The target is a DUF5615 domain-containing protein from Gammaproteobacteria, possibly just one domain of it. The binder is a 125-residue nanobody, numbered sequentially along its chain.

Target sequence: MLLIDENLSYKLAARLNNDFQDTVAVARLPSLGEGAPDTAVWEYAKEHGLTLLTKDKDFVDYWKRFGPPPKVIRLEIGNSRLQASEALVRNNKNLIFQFINTPQQGLLFLNGG

Starting nanobody: QVQLVESGGGVVQPGRSLRLSCAASGSTSGIALMGWYRQAPGKQRELVASIWTRSGLANYADSVKGRFTISRDNSKNTMYLQMNSLKPEDTAVYYCYAEDASGTSKYRSDYGKYWGQGTQVTVSS

The two are predicted to dock like this:
């Protein structure tokens, strides 16, 4: 369901899987892997129906240029640890599912304060 | 190691249906994504459909939407492609594909991608 960008810990995929089935990390996908270009990550998410989860503005810029699909969730959570990222996503589970299931929405910002 | 074995290919007339099967065996617990690719003579291999193994979320190439349905029987590690309203342009070798996302070898990009041997589908009058 979610595609975990390399600027987030790949361990986040396993932690989120109970709430967001089929969440996978870029760094752990054989088709992508560590150092995968942003274009390959974008096209993989588009092709296989994944929503990108990232801390970086680069995929927000992709969204501005190319539009959805894929959808993008940007975490506005500085150099936060794994547990903080996990909590932010999990605490917003209903909002994220509503976002994913709303055809007209393509970009979601989450900040944890 | 994962082995994929396709079956169900054949020769059919336009407008008819076929059902392809792909049985997965071996170390299958890490497979996150399964799918069907096809390659027509002189063309590049292209995605037909894919399915996420836990959620069952399916994705389709535009050329097959509304005609083909991908499904999976989790209890048998078997994936299916129901192909309805077949057209001559669907003629190709169809390959089963699986991707293991367990992350056991992040430095070996070819490890964790698995292909079947292919099954021929021919649609002609």
């Amino acid at each position: 369901m979610l595609l975990i960008d390399e600027n987030l810990s790949y361990k986040l995929a396993a932690r989120l899987n109970n709430d967001f089935q089929d969440t996978v990390a870029v760094a752990r996908l054989p088709s992508l892997g560590e150092g995968a270009p942003d274009t390959a990550v974008w096209e993989y998410a588009k092709e296989h129906g994944l929503t990108l989860l990232t801390k970086d503005k680069d995929f927000v810029d992709y969204w501005k240029r190319f539009g959805p699909p894929p959808k993008v969730i940007r975490l506005e959570i500085g150099n936060s640890r794994l547990q903080a990222s996990e909590a932010l996503v999990r605490n917003n589970k209903n909002l994220i599912f509503q976002f994913i299931n709303t055809p007209q929405q393509g970009l979601l910002f989450l900040n944890g304060g | 190691q994962v082995q994929l074995v396709e079956s169900g290919g054949g020769v059919v007339q336009p407008g008819r249906s076929l059902r392809l099967s792909c049985a997965a065996s071996g170390s299958t617990s890490g497979i996150a994504l399964m799918g069907w690719y096809r390659q027509a003579p002189g063309k590049q291999r292209e995605l037909v459909a894919s399915i996420w193994t836990r959620s069952g979320l399916a994705n389709y190439a535009d050329s097959v939407k509304g005609r083909f349905t991908i499904s999976r029987d989790n209890s048998k590690n078997t994936m299916y492609l129901q192909m309805n309203s077949l057209k001559p342009e669907d003629t190709a070798v169809y390959y089963c594909y699986a991707e293991d996302a367990s992350g056991t070898s992040k430095y070996r990009s070819d490890y964790g991608k698995y292909w079947g041997q292919g099954t021929q589908v021919t649609v002609s009058s």

The site spans the target's loop residues Q21, D22, V24, L29, P30, S31 and L50 and its helical residues R28, Y44, E47 and H48. At the start, the nanobody's CDR2 lies by D22 and H48, its CDR1 and framework also meet H48, and its CDR3 lies by P30 and S31.

Nothing here is measured in a lab: every structure and every outcome is a computed prediction. Replacements are always in the binder, and each candidate is built on and compared with the baseline, the best design so far.

## Candidate 1

Would you keep Y111W+G112Y or drop it? Drop it; predicted binding suffers. In CDR3, Y112 rests against the target's P30, which glycine only grazes, but W111 gives up tyrosine's slight touch there. The binder's K106 also loses its salt bridge to the target's E34. The added bulk may fit poorly.

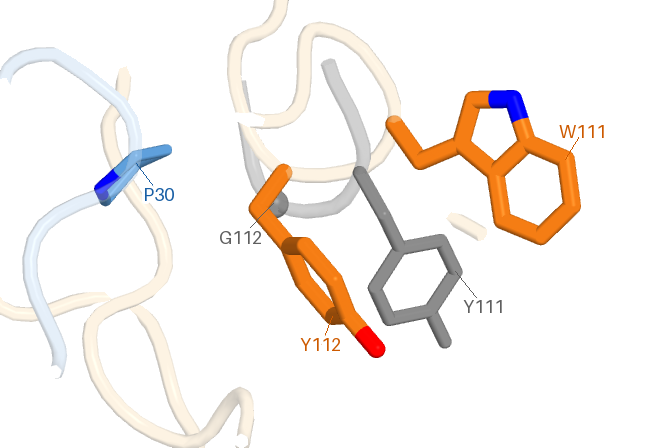
Y111W+G112Y beside the target's P30, with old side chains gray, new ones orange and target residues blue. The close-ups each come from a single predicted structure, whose polar contacts are dashed; only those that persist from model to model count as bonds in the text.

## Candidate 2

Does R54N+L57I+A58T bind less well than the baseline? Yes, less well, by prediction. In CDR2, N54 gives up arginine's hydrogen bond to the target's N17, but meets its Q21 and adds a bond to its D22. I57 brushes the target's M1 instead of G49, T58 makes no lasting contact, and the binder's K106 loses its salt bridge. No single cause stands out.

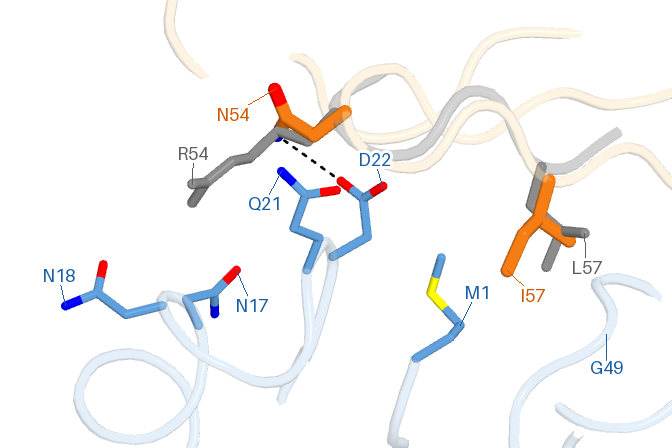
R54N+L57I with the target's M1, N17, Q21, D22 and G49.

## Candidate 3

Is it true that L33I+R54S+S109E+G112Y would impair recognition? True; predicted recognition is badly impaired. I33 in CDR1 still meets the target's H48, and E109 and Y112 press closer to its P30. But S54 keeps only a backbone bond to the target's D22, and the binder's K106 loses its salt bridge. More contact at P30 apparently cannot compensate.

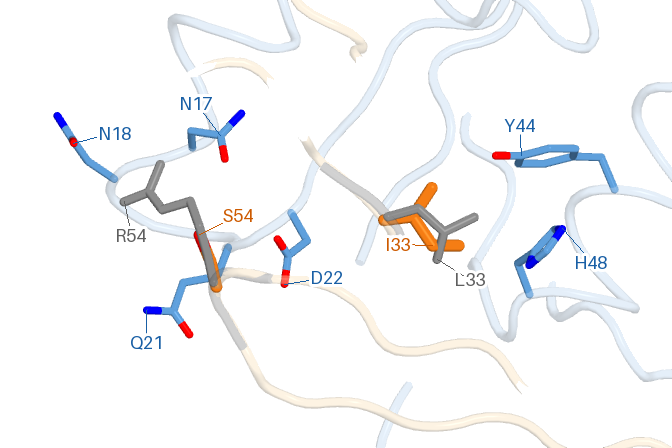
R54S+L33I with the target's N17, D22 and H48.

## Candidate 4

What would you anticipate from T53R+R54N+L57I? A predicted improvement, which becomes the baseline. N54 again trades the target's N17 for Q21 and an added bond to D22, and I57 brushes its M1. The binder's K106 loses its salt bridge here too, so that pairing seems dispensable.

This differs from candidate 2 only in having R53 and retaining A58. R53 merely grazes the target's acidic D22, as threonine does, so any benefit may come from longer-range charge attraction.

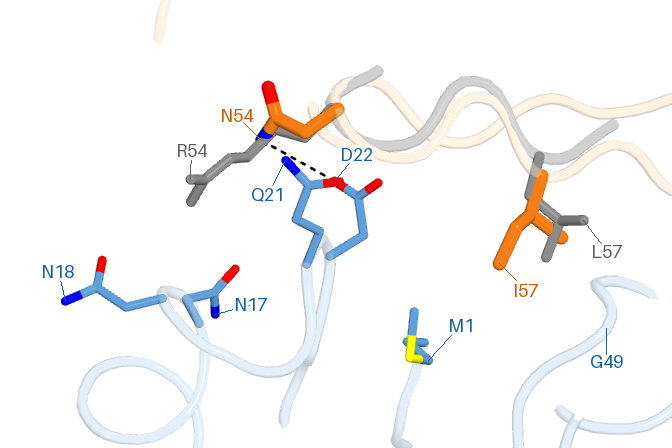
R54N+L57I near the target's M1, N17, Q21, D22 and G49.

## Candidate 5

Does Y97P+D100E+S102D+S109F gain or lose affinity? It loses much of its predicted affinity, and no reliable complex emerges. In the baseline's CDR3, Y97 hydrogen-bonds to the target's S31, the backbone of S102 bonds to its R28, and D100 and S109 skim its P30. Proline cannot supply tyrosine's hydroxyl and may distort the loop's base, though all four replacements remain suspects.

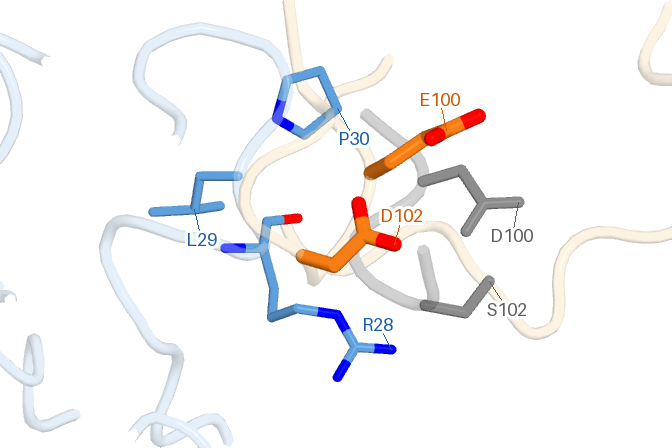
D100E+S102D laid onto the baseline's pose, near the target's R28, L29 and P30.

## Candidate 6

Would you keep S105N+Y111I or drop it? Either way; predicted binding hardly shifts, so the baseline stays. N105 loses serine's backbone bonds to the target's A27 and E34, while I111 skims its P30 as tyrosine does. Those backbone bonds appear to matter little.

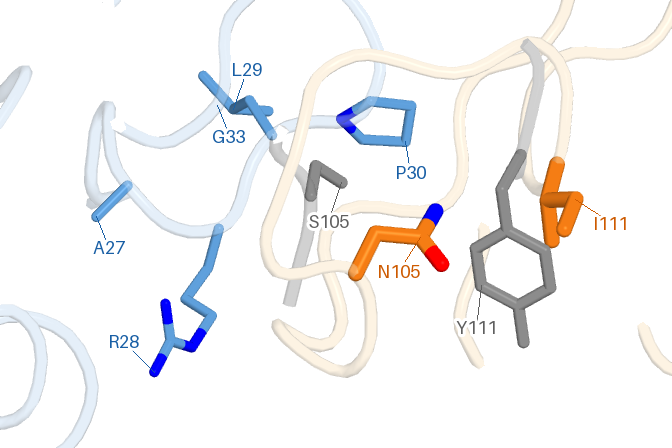
S105N+Y111I with the target's A27, R28 and P30.

## Candidate 7

Does L33I+R53T+N54T+Y107G bind less well than the baseline? Yes, far less well in the model. I33 and T54 preserve their predecessors' contacts, and T53 removes the positive charge near the target's D22. G107 loses tyrosine's backbone bonds to the target's L32 and E34 and its packing against L32, A36, P37 and A40. That is the most visible loss, but not necessarily the cause.

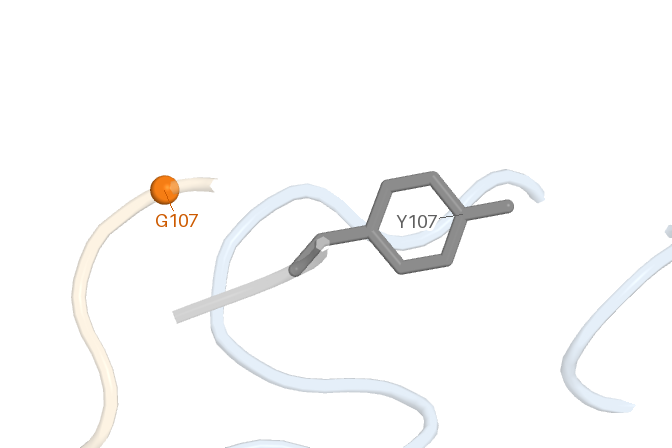
Y107G, with the old binder laid onto the new pose and no target residue close enough to draw.

## Candidate 8

Is it true that S50K+S55D+I57T+Y107S would impair recognition? True; predicted recognition collapses, leaving no trustworthy pose. In the baseline, the binder's S50 hydrogen-bonds to the target's H48 and its S55 to the target's D22. Lysine may be too long for the first spot, and aspartate would bring like charges together at the second. The binder's lightly engaged I57 and aromatic Y107 go too, so blame cannot be assigned.

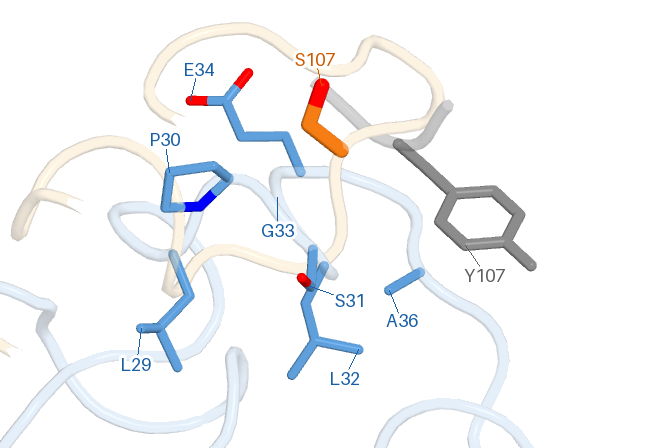
Y107S laid onto the baseline's pose, near the target's L32, E34 and A36.

## Candidate 9

What would you anticipate from G103Y+T104W? A predicted decline. The small CDR3 residues only skim the target around A27 and R28. W104 spreads across the target's R28, L29, P30, G33 and E34, while Y103 stays peripheral. The extra contact does not explain the decline; perhaps the loop needs glycine's flexibility or is strained by the rings.

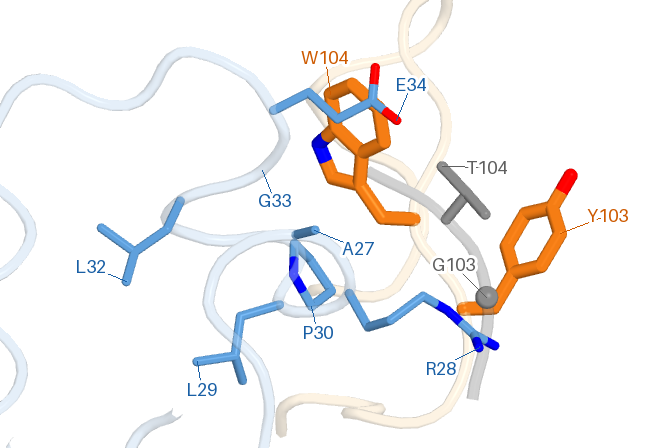
T104W+G103Y with the target's R28, L29, P30, G33 and E34.

## Candidate 10

Does S55T+Y107L gain or lose affinity? Neither; predicted affinity is about the same, and the baseline stands. T55 retains a hydroxyl and serine's bonds to the target's D22, and now nestles against Q21 and D22. L107 loses all of tyrosine's steady contacts, so these are either dispensable or offset by the closer CDR2 fit.

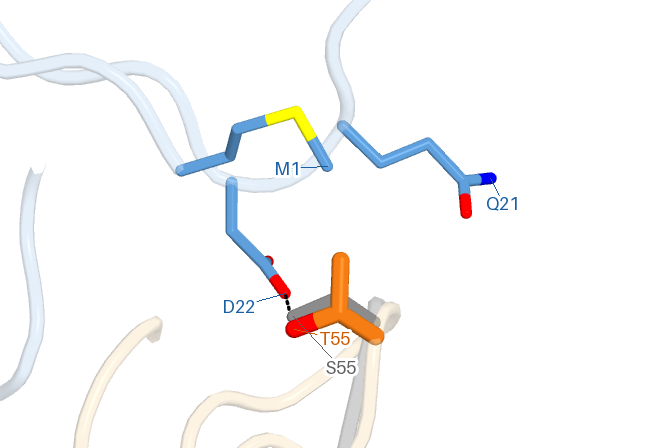
S55T with the target's M1, Q21 and D22.

## Candidate 11

Would you keep R53T+S105D or drop it? Drop it; predicted binding suffers. T53 grazes the target's D22 as arginine does, and D105 loses the backbone bonds to its A27 and E34. Candidate 6 sheds those bonds harmlessly, so charge is the likelier explanation: the binder loses a positive near the target's D22 and gains a negative near its E34.

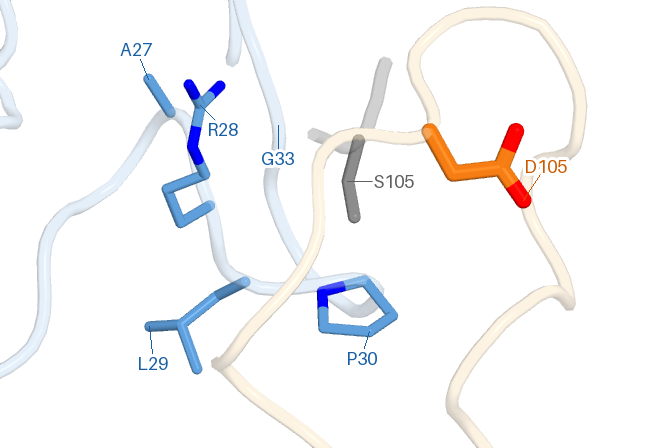
S105D with the target's A27, R28 and G33.

## Candidate 12

Does R53L+N54S+S55N+Y107F bind less well than the baseline? Yes, far less well by prediction, and the pose shifts. L53 is uncharged, S54 loses contact with the target's Q21, and N55 hydrogen-bonds to the Q21 backbone in place of serine's side-chain bond to D22. F107 holds none of tyrosine's contacts. Reworking the turn beside the target's D22 may unseat the binder.

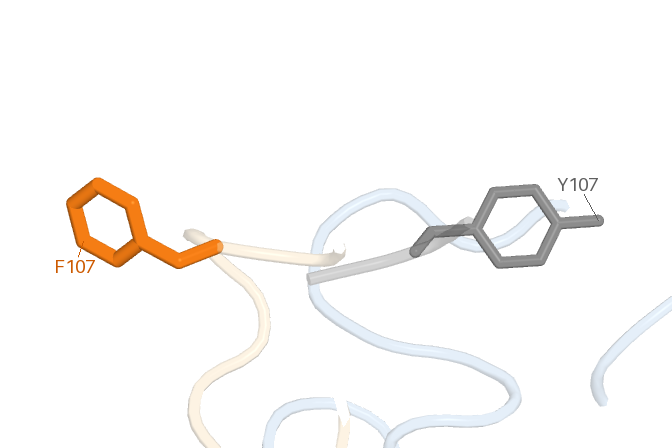
Y107F, with the old binder laid onto the new pose and no target residue near enough to show.

## Candidate 13

Is it true that N59S+Y97H+E99H+K113H would impair recognition? True, severely so in the prediction, which finds no dependable binding mode. In the baseline, the binder's E99 hydrogen-bonds to the target's S31 and Y44, Y97 also bonds to S31, and K113 and N59 lean on the target's P30 and H48 respectively. Histidines probably cannot reproduce the reach and geometry of this polar network.

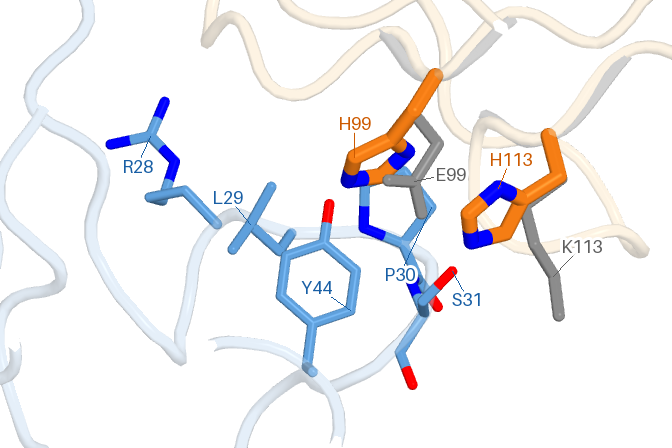
E99H+K113H laid onto the baseline's pose, near the target's P30, S31 and Y44.

## Candidate 14

What would you anticipate from L33W+W52I+A101E+S105Y? A steep predicted decline, with no credible docking. The baseline's W52 lies among the target's D22, V24, Y44, H48 and L50 and hydrogen-bonds to the H48 backbone. Isoleucine offers neither that broad ring nor its NH donor. W33 might also crowd the target's H48, E101 would put charge by its hydrophobic V24 and L29, and Y105 adds bulk to CDR3.

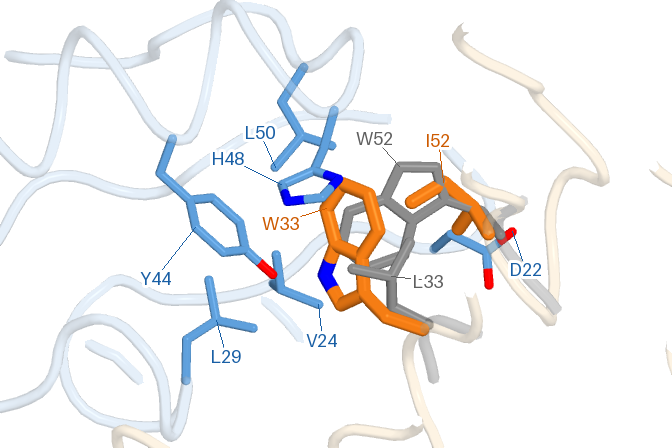
W52I+L33W laid onto the baseline's pose, with the target's D22, V24, Y44, H48 and L50.

## Candidate 15

Does W52F+N54E+S55K+G103S gain or lose affinity? It loses a great deal of predicted affinity. F52 still meets the target's D22 and L50, but loses V24, Y44 and H48, hydrogen bond included. E54 and K55 lose the bonds to the target's D22, while S103 changes little. A smaller ring and long charged neighbours seem to dismantle the CDR2 grip together.

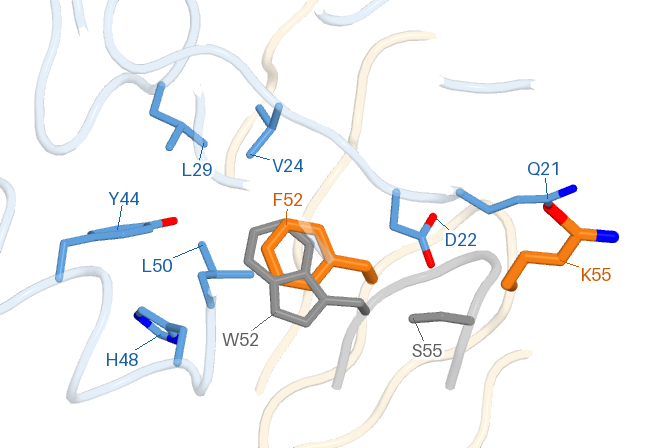
W52F+S55K with the target's D22, V24, Y44, H48 and L50.

## Candidate 16

Would you keep R53K+K106L+R108G or drop it? Either way; predicted binding holds steady and the baseline remains. K53 preserves the positive charge by the target's D22. L106 and G108 give up only faint contacts around the target's L32, suggesting that this part of CDR3 contributes little.

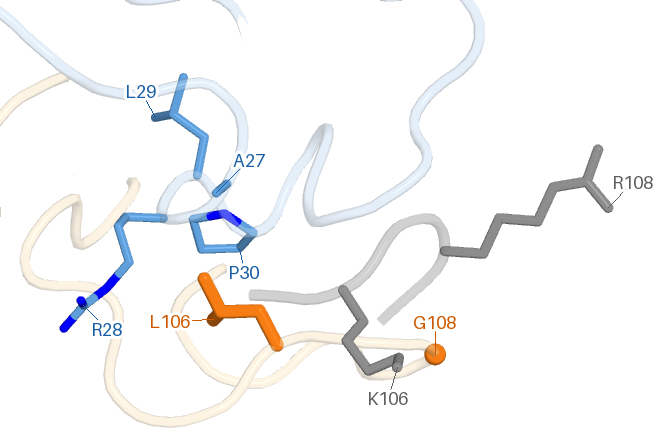
K106L+R108G, with the old binder laid onto the new pose, near the target's A27, R28, L29 and P30.

## Candidate 17

Does N59G+A101L bind less well than the baseline? No, it is predicted to bind better, and it becomes the baseline. Where alanine hardly reaches, L101 fits against the target's V24 and L29, a natural match for a hydrophobic side chain. G59 loosens contact with the target's H48. The binder's S55 and I57 settle against the target's D22 and G49 respectively, although N54 loses its side-chain bond to D22. Leucine is the plausible contributor, but it is not tested alone.

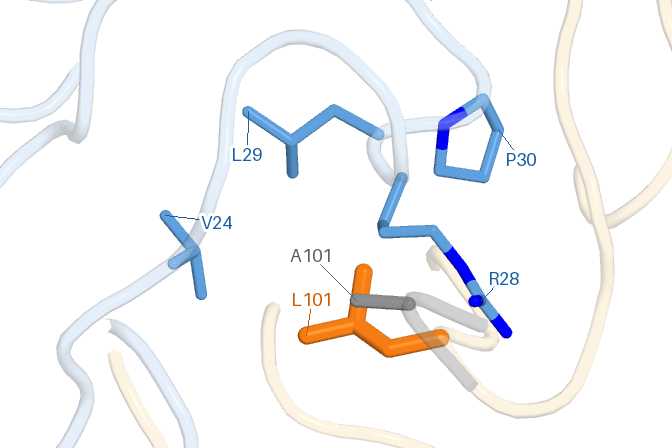
A101L with the target's V24, R28, L29 and P30.

## Candidate 18

Is it true that S50D+Y97P+Y107P would impair recognition? True; predicted recognition falls sharply, and no convincing complex forms. The replacements remove the binder's hydroxyls that bond to the target's H48 and S31. P107 also lacks a backbone NH for pairing with the target around L32 and E34, and the prolines may bend CDR3 out of shape.

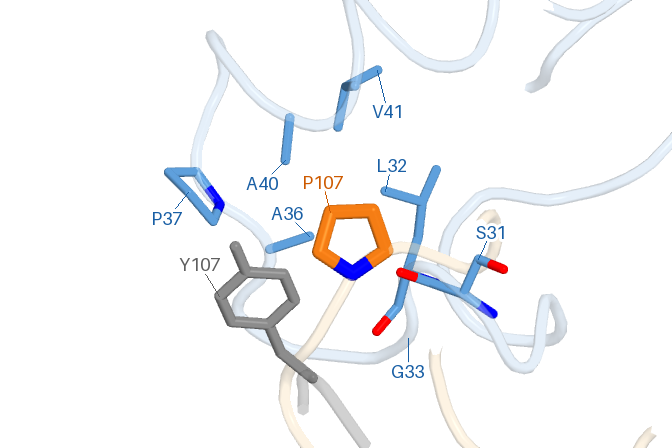
Y107P laid onto the baseline's pose, near the target's L32, A36, P37 and A40.

## Candidate 19

What would you anticipate from A58T+D100N+S105G+S109E? A predicted improvement, and it is carried forward. T58 and N100 touch the target only lightly. G105 loses a backbone bond to the target's E34, and E109 no longer reaches its P30.

The gains lie elsewhere: the binder's L101 extends to the target's P30, and Y111 lies against its R28 and bonds to that residue's backbone. Meanwhile the binder's G103 releases the target's R28, and Y107 releases its L32. CDR3 seems to resettle, perhaps helped by glycine's flexibility.

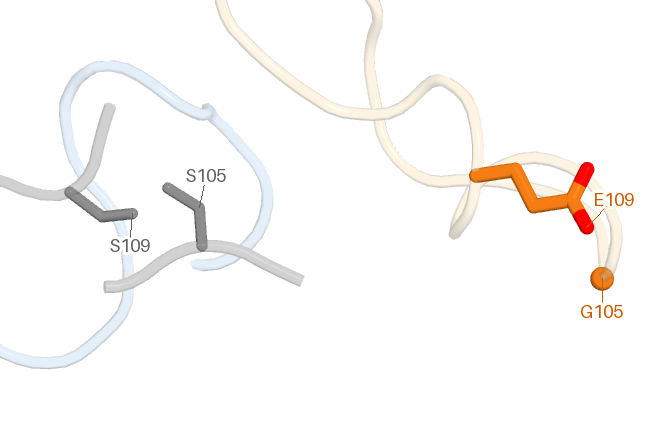
S105G+S109E, with the old binder laid onto the new pose and no target residue within drawing range.

## What the target asks of a binder

The best design is candidate 19, carrying T53R+R54N+L57I+A58T+N59G+D100N+A101L+S105G+S109E. It is predicted to bind far better than the start, with a confidently modelled interface.

Final nanobody: QVQLVESGGGVVQPGRSLRLSCAASGSTSGIALMGWYRQAPGKQRELVASIWRNSGITGYADSVKGRFTISRDNSKNTMYLQMNSLKPEDTAVYYCYAENLSGTGKYREDYGKYWGQGTQVTVSS

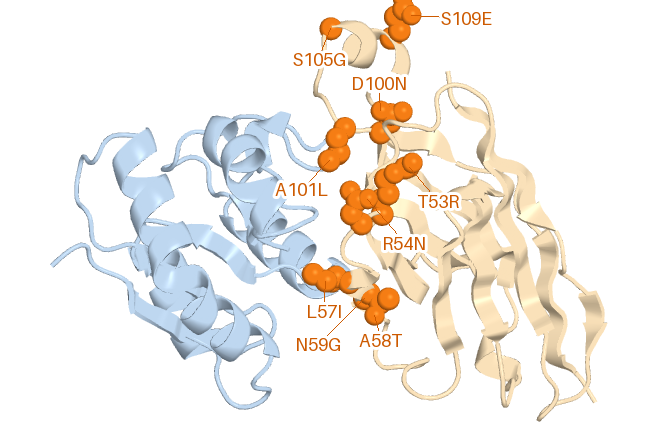
The whole final complex, with the target pale blue, the binder pale orange and side chains that differ from the start as orange spheres.

In CDR2, the predictions favor tryptophan at 52, covering the target's V24, Y44, H48 and L50 and bonding to the H48 backbone. The binder's L33, L47 and small polar S50 also surround that histidine. Beside the target's Q21 and D22, they favor asparagine at binder position 54, serine or threonine at 55, and arginine or lysine at 53, with I57 against the target's M1 and G49.

In CDR3, they favor Y97 and E99 as hydrogen-bond partners for the target's S31, with E99 also reaching Y44. Hydrophobic L101 covers the target's V24, L29 and P30, Y111 bonds to the backbone of its R28 and L29, and K113 leans on its P30. The binder's positions 105 to 109 seem less important as direct contacts.

The predictions argue against shrinking the binder's W52, charging 50 or 55, removing the positive charge at 53, replacing Y97 or E99, and adding large rings at 103, 104 or 112. Every candidate combines replacements, so these preferences are inferences about positions never tested alone.